Designing a minibinder against a DUF4123 domain-containing protein

The target is a DUF4123 domain-containing protein from Burkholderiaceae, possibly a single domain of it. Its site combines helix, strand and loop residues, mixing nonpolar side chains with polar and charged ones.

Target sequence: MSAALDEILDRAIYRFGPLARLYALVDGMLAQMHGFGYPEPGAGSWGLFSMTADAPLVQAGPWLMDTAKATASNLAVATGLAAGAGGTSWLISQQDLRPLADALTQRLNARMPDGTVSLVRWYDARLLPEIAGGVMTQEQREMFFMPVVDWMVEVGGQLTRVWTSYA

Starting binder, 77 residues: MVKIVIPQFKIYKEALKDDPDVVFEVGKLISFLEKIAKDGYKPELLDELVSLSKKAMKVVKSNAFKDIANMYIDYVS

Modelled complex:
């Protein structure tokens, strides 16, 4: 985990208290496509497609990892994607793994202007900045990002902040 | 665009390889898209693309799959 992420987490703990935790959000499809293999079930990790209509594809969906509790092998997928073209999202939240995962899962499907419900691929680190900045209104961003205090994406080792609750 | 969606369909097909209806219908869709990647898209292909995509969506029954299939249909339409 990079020195930049450590400093960002330290600042969040200072501002919001010791319950602030750093999570990785990994697109399982990109992990497989880029040769890392799928993330695996285990301590500190949860597949967001679990308990949804997309559960049969959970391996290739979004995975949330508590960086303090996840296995070294799952964290290696997250850091490997962050360094490469696939990308990783980094979230800071005061919520525990499962409540945060549940909140994020509720955000997977959006009602489109034509009335249909579609999956929104915001968990693809390459796409989130355009979705948040180019598609969402400010009110929609405030509602979407409410579970977190900080949301960053890292692609090719370039860390970009998409949302922050402070400053 | 077609070269971006083909690997994603292949990932979903492999993840669901125990369902022979998925393997069959998604395999047909993938083969059709590979021909488009080689020969280029033409408007007369739209009806078959939509038909193959709907058959694949019927057997996969996944919002993640439908998203990718509909994204490509919207792209070429």
């Amino acid at each position: 985990m990079s020195a930049a992420l450590d400093e960002i987490l330290d600042r969040a703990i200072y501002r919001f208290g010791p319950l602030a935790r750093l999570y990785a959000l990994v697109d399982g499809m990109l992990a497989q496509m880029h040769g890392f293999g799928y993330p695996e079930p285990g301590a500190g990790s949860w597949g967001l497609f679990s308990m949804t209509a997309d559960a049969p594809l959970v391996q290739a969906g979004p995975w949330l990892m508590d960086t303090a509790k996840a296995t070294a092998s799952n964290l290696a997928v997250a850091t490997g994607l962050a360094a490469g073209a696939g990308g990783t999202s980094w979230l800071i939240s005061q919520q525990d793994l499962r409540p945060l995962a549940d909140a994020l899962t509720q955000r997977l499907n959006a009602r489109m202007p034509d009335g249909t419900v579609s999956l929104v691929r915001w968990y693809d680190a390459r796409l989130l900045p355009e979705i948040a900045g180019g598609v969402m209104t400010q009110e929609q961003r405030e509602m979407f990002f409410m579970p977190v205090v900080d949301w960053m994406v890292e692609v090719g080792g370039q860390l970009t902040r998409v949302w922050t609750s402070y400053a | 665009m077609v070269k971006i969606v083909i690997p994603q369909f292949k990932i979903y097909k492999e993840a669901l390889k125990d369902d022979p209806d998925v393997v069959f219908e998604v395999g047909k869709l993938i083969s059709f898209l590979e021909k488009i990647a080689k020969d280029g898209y033409k408007p007369e292909l739209l009806d078959e693309l939509v038909s193959l995509s709907k058959k694949a969506m019927k057997v996969v029954k996944s919002n993640a799959f439908k998203d990718i299939a509909n994204m490509y249909i919207d792209y070429v339409s």

All structures and outcomes here are computed, and none has been checked by experiment.

Initially, the binder's first helix lays Gln8, Ile11, Tyr12 and Leu16 across target Met29, Gln32, Met33, Pro56, Leu57 and Ala60. Binder Ser62, Asn63 and Ala64, where a loop enters the fourth helix, hydrogen-bond to target Asp54. Each design makes replacements in the running best, at first the starting binder, and is compared with it.

1. Is the predicted effect of Q8E with A64Q on affinity positive, negative, or null? Strongly negative. Binder Gln8 originally rests on target Met29, while binder Ala64 meets target Phe49 and hydrogen-bonds through its backbone to target Asp54. The variant has no reliable placement. Glutamine may crowd the alanine's space, though the new charge at position 8 could also matter.

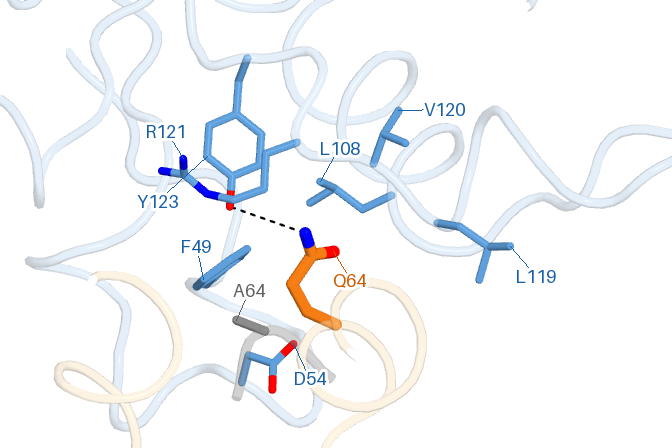
A64Q, with the old side chain gray, the new one orange, and target residues including Phe49 and Asp54 blue. Each close-up shows one of several predicted models, with close polar atoms joined by dashes; a bond that most other predictions lack is treated as absent in the text.

2. Does S62R enhance predicted binding to the target? No, it greatly reduces it. Binder Ser62 hydrogen-bonds to target Asp54 and lies against target Leu57; with arginine, the binding arrangement becomes uncertain. Although arginine complements aspartate's charge, it probably cannot reproduce serine's short-range geometry.

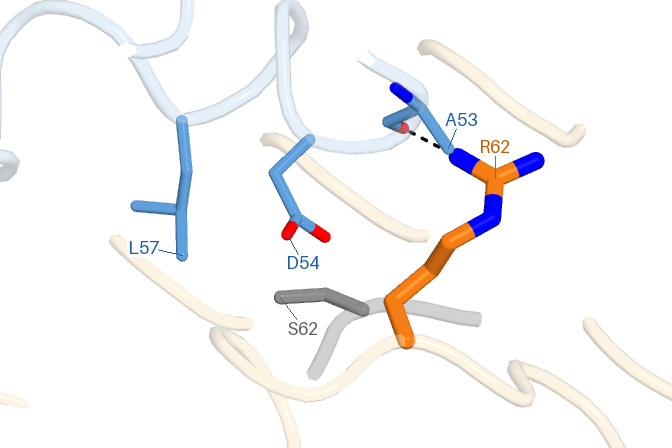
S62R beside target Ala53, Asp54 and Leu57.

3. Does Y12F leave modelled binding unchanged? No, binding goes down sharply. Binder Tyr12 sits against target Met29, Leu57 and Ala60, and removing only its hydroxyl leaves no dependable complex. The hydroxyl appears important, but these nonpolar contacts do not explain why.

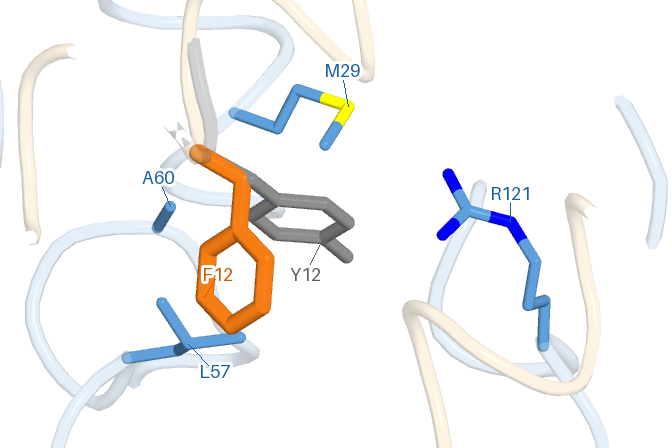
Y12F overlaid on the earlier pose, near target Met29, Leu57 and Ala60.

4. Judge Y12F with I68L: does predicted binding drop? Yes, steeply. Binder Ile68, in the fourth helix, only grazes target Met29 and Arg121, and the variant's contacts are unresolved. Changing the branching of this side chain fails to rescue Y12F.

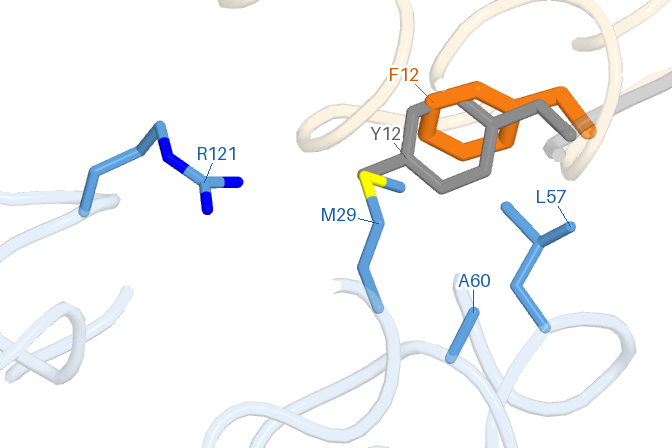
Y12F among target Met29, Leu57, Ala60 and Arg121.

5. Is the computed effect of I11L with S62K on affinity positive, negative, or null? Heavily negative. Binder Ile11 normally fits against target Met29, Gln32 and Met33, but this design finds no convincing fit. Lysine may disrupt the bond to target Asp54, as suggested for arginine; leucine's share cannot be separated.

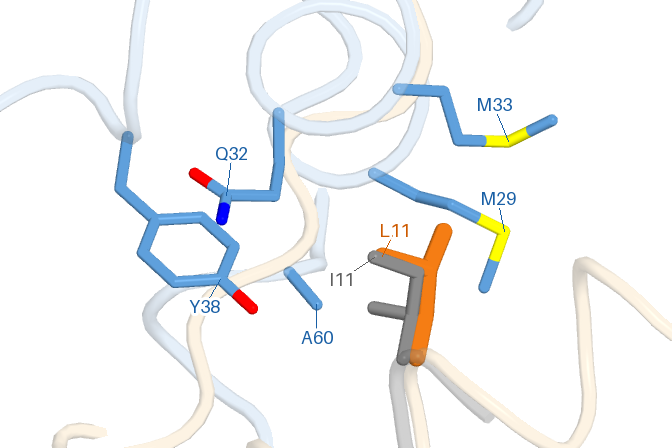
I11L overlaid on the earlier pose, near target Met29, Gln32 and Met33.

6. Does K58G enhance predicted binding? No, binding is about the same. Neither lysine nor glycine at this third-helix position keeps contact with the target, which may explain the tolerance. Elsewhere, binder Ile11 loses its contact with target Met33, and binder Tyr12 with target Ala60. The starting binder remains the running best.

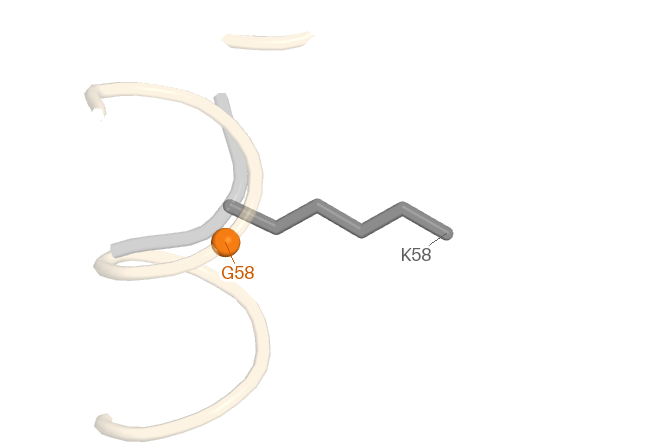
K58G, with no target residue close enough to draw.

7. Do A15P and N63H leave expected binding unchanged? No, it falls a long way. Binder Ala15 brushes target Leu57, and the backbone of binder Asn63 bonds to target Asp54. The variant cannot be placed reliably. Proline could distort the first helix, or histidine could unsettle the start of the fourth.

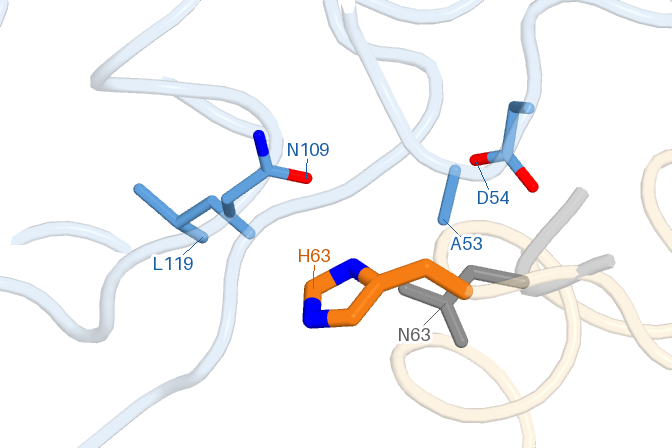
N63H beside target Asp54, Asn109 and Leu119.

8. Judge A64M: does modelled binding drop? Yes, severely. Binder Ala64 nestles against target Phe49 with its backbone bonded to target Asp54, whereas methionine yields no trustworthy arrangement. Both side chains are nonpolar, so size is the likely problem, consistent with the design containing A64Q.

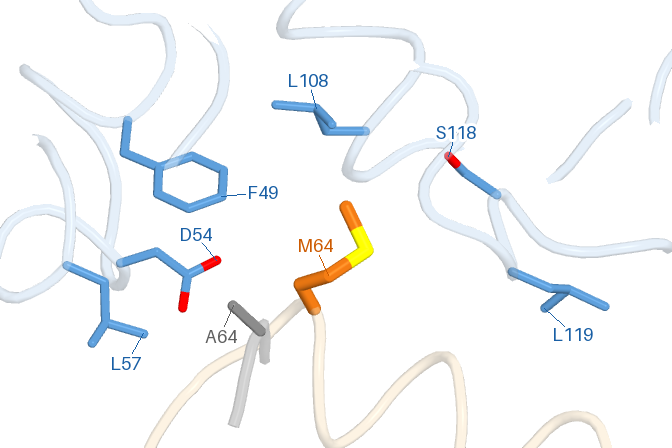
A64M near target Phe49, Asp54 and Leu57.

9. Is the predicted effect of Y12W with S62P on affinity positive, negative, or null? Very negative. No credible complex emerges. Tryptophan enlarges the ring facing target Met29, Leu57 and Ala60, while proline removes serine's means of donating a hydrogen bond to target Asp54. Either could be responsible.

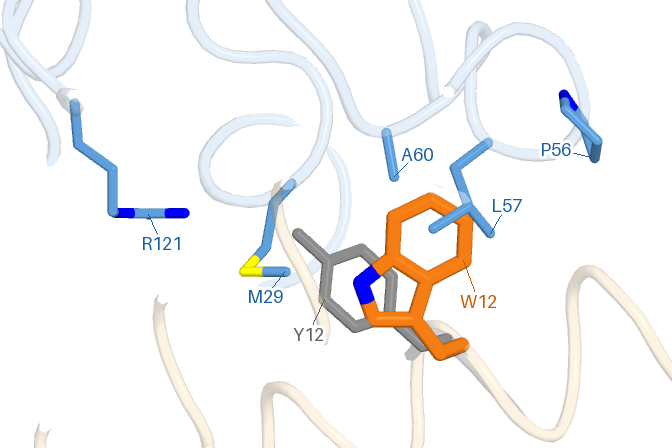
Y12W overlaid on the earlier pose, near target Met29, Pro56 and Leu57.

10. Does P7Y with Y12P enhance computed binding? No, it reduces it drastically. Binder Pro7 only skims target Met33, whereas binder Tyr12 lies well within the interface. The new contacts are uncertain, but proline at position 12 removes the aromatic ring and probably disturbs the helix. The effect of P7Y alone is unknown.

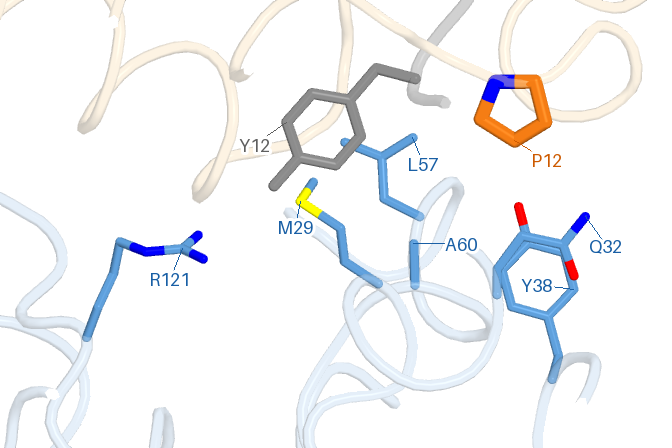
Y12P overlaid on the earlier pose, near target Met29, Leu57 and Ala60.

11. Do Y12F and D67K leave predicted binding unchanged? No, it goes far down. Binder Asp67 lightly touches target Leu119 and Arg121, and the variant has no settled position. Lysine might repel that arginine, but Y12F already causes a large loss by itself.

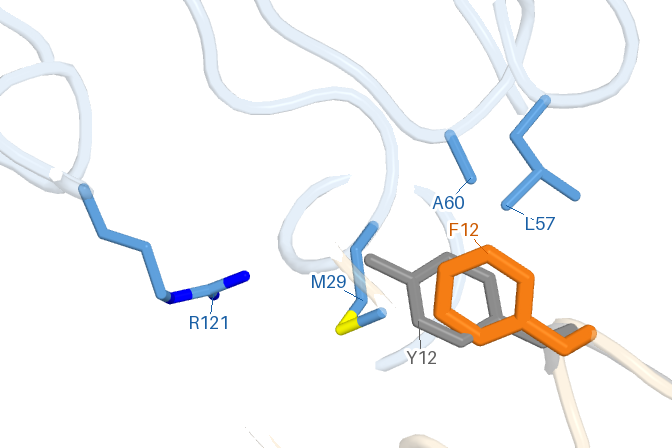
Y12F overlaid on the earlier pose, beside target Met29, Leu57 and Arg121.

12. Judge L16E with N63E: does expected binding drop? Yes, greatly. Binder Leu16 covers target Pro56 and Leu57, and binder Asn63 holds target Asp54 through its backbone. The variant gives no reliable structure for the complex. One glutamate plausibly suits the nonpolar patch poorly, while the other may repel the aspartate.

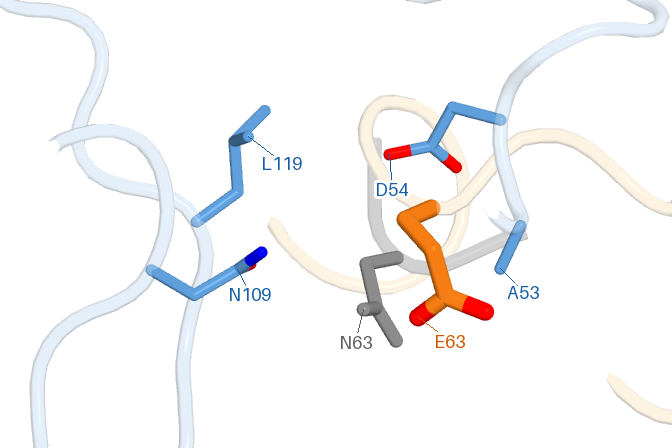
N63E overlaid on the earlier pose, near target Asp54, Asn109 and Leu119.

13. Is the modelled effect of I11W on affinity positive, negative, or null? Strongly negative. The fit of binder Ile11 against target Met29, Gln32 and Met33 gives way to an uncertain placement. Tryptophan's broad, rigid ring may be a poor match for a surface that accommodates isoleucine.

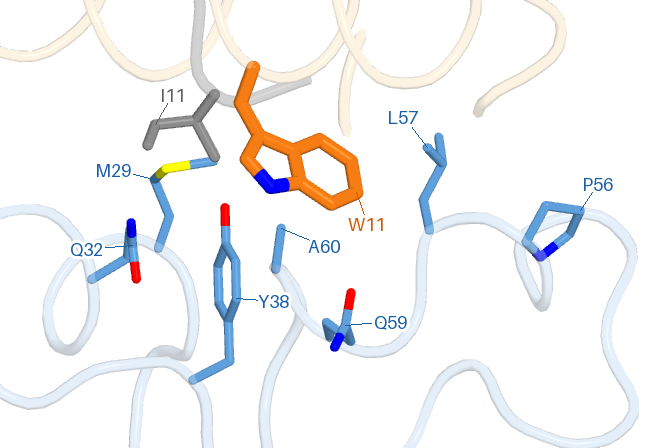
I11W near target Met29, Gln32 and Tyr38.

14. Does D67S enhance predicted binding? Yes, it does. Where binder Asp67 only brushes target Leu119 and Arg121, serine hydrogen-bonds to that leucine's backbone. Binder Asn63 also gains a hydrogen bond to target Asn109 and contact with target Leu119. A small, neutral donor probably lets the fourth helix settle against these strand residues. This design becomes the running best.

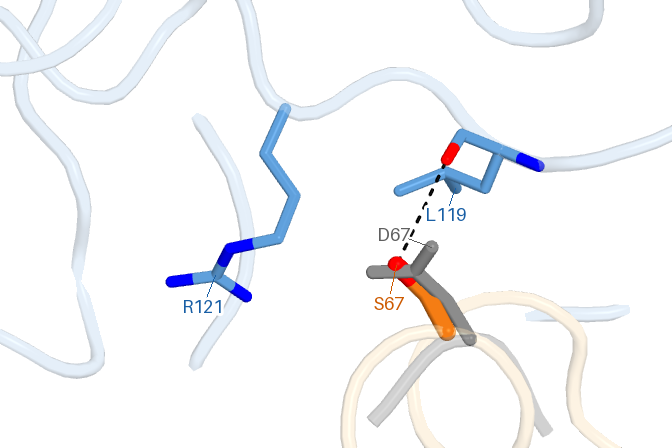
D67S beside target Leu119 and Arg121.

15. Do I11L and A64R leave computed binding unchanged? No, it plunges. In the running best, binder Ile11 meets target Met29, Gln32, Met33 and Tyr38, and binder Ala64 still meets target Phe49 and Asp54. The variant docks unconvincingly. Crowding at position 64 would fit the glutamine and methionine results, although I11L may contribute.

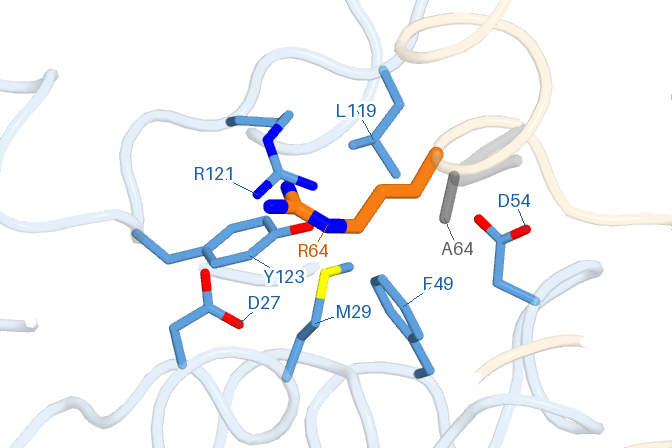
A64R overlaid on the earlier pose, near target Phe49, Asp54 and Arg121.

16. Judge P7K with S51K: does predicted binding drop? No, it climbs substantially. Binder Pro7 grazes target Met33 and binder Ser51, in the third helix, has no lasting contact; neither lysine steadily touches the target. The binder shifts, bringing its Ile4 onto target Met29, Gln32 and Met33. Binder Gln8 leaves both methionines, and binder Ile11 leaves target Met29. Removing proline may let the first helix rearrange, but neither replacement is tested alone. Both join D67S in the running best.

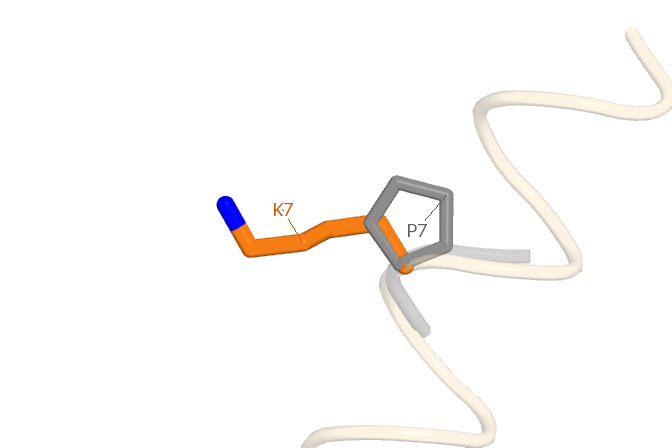
P7K with the old binder overlaid on the new pose and no target residue close enough to draw.

17. Is the predicted effect of K61D on affinity positive, negative, or null? Sharply negative. Binder Lys61, in the loop, makes only glancing contact with target Ala53, yet aspartate leaves the complex poorly defined. That contact explains little; the new negative charge may repel nearby target Asp54 or reshape the loop.

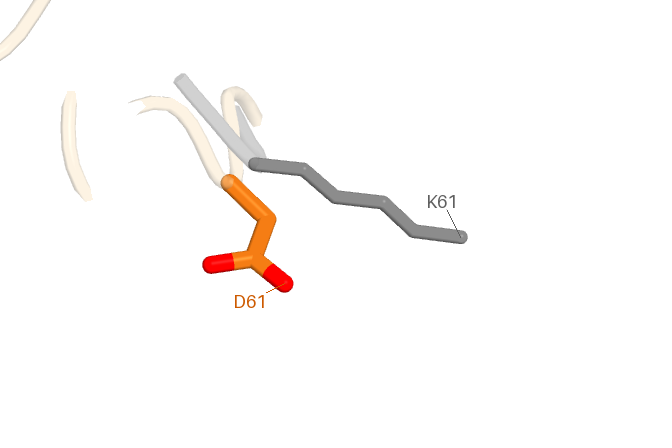
K61D overlaid on the earlier pose, with no target residue close enough to draw.

The best design overall carries P7K, S51K and D67S, has a confidently modelled interface, and is predicted to bind far better than the start.

Final binder: MVKIVIKQFKIYKEALKDDPDVVFEVGKLISFLEKIAKDGYKPELLDELVKLSKKAMKVVKSNAFKSIANMYIDYVS

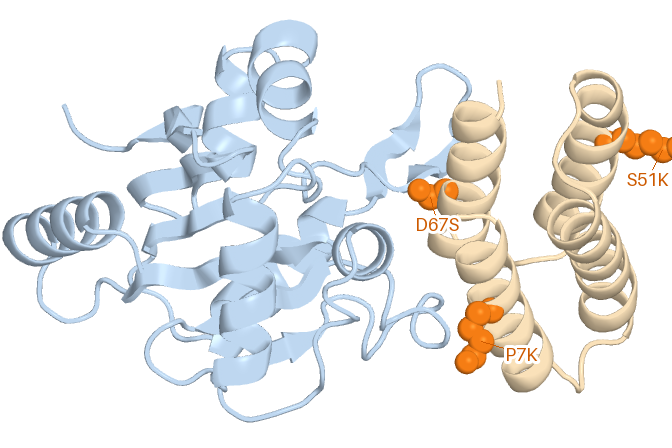
The final complex, with the target pale blue, the binder pale orange, and the side chains from P7K, S51K and D67S as orange spheres.

The predictions favor a compact grip on target Asp54, made by binder Ser62 and the backbones of binder Asn63 and Ala64. Asparagine also bonds to target Asn109, and alanine is small enough to fit against target Phe49. Serine is preferred over aspartate at binder position 67, although its bond to target Leu119 is not among the final contacts.

They also favor nonpolar cover for the target's hydrophobic patches. Binder Met1, Ile4 and Met71 together cover target Met29 and Met33, while binder Tyr12 and Ala15 cover the target's Pro56–Leu57 stretch. Binder Gln8 adds an amide that hydrogen-bonds to target Tyr38 and Gln59.

In the binder, the predictions argue against bulk at positions 62 and 64, losing tyrosine at 12, aspartate at 61 and, at least in the starting arrangement, tryptophan at 11. Prolines at 12 or 15 and glutamates at 16 or 63 also look unfavorable, though that evidence comes only from paired replacements.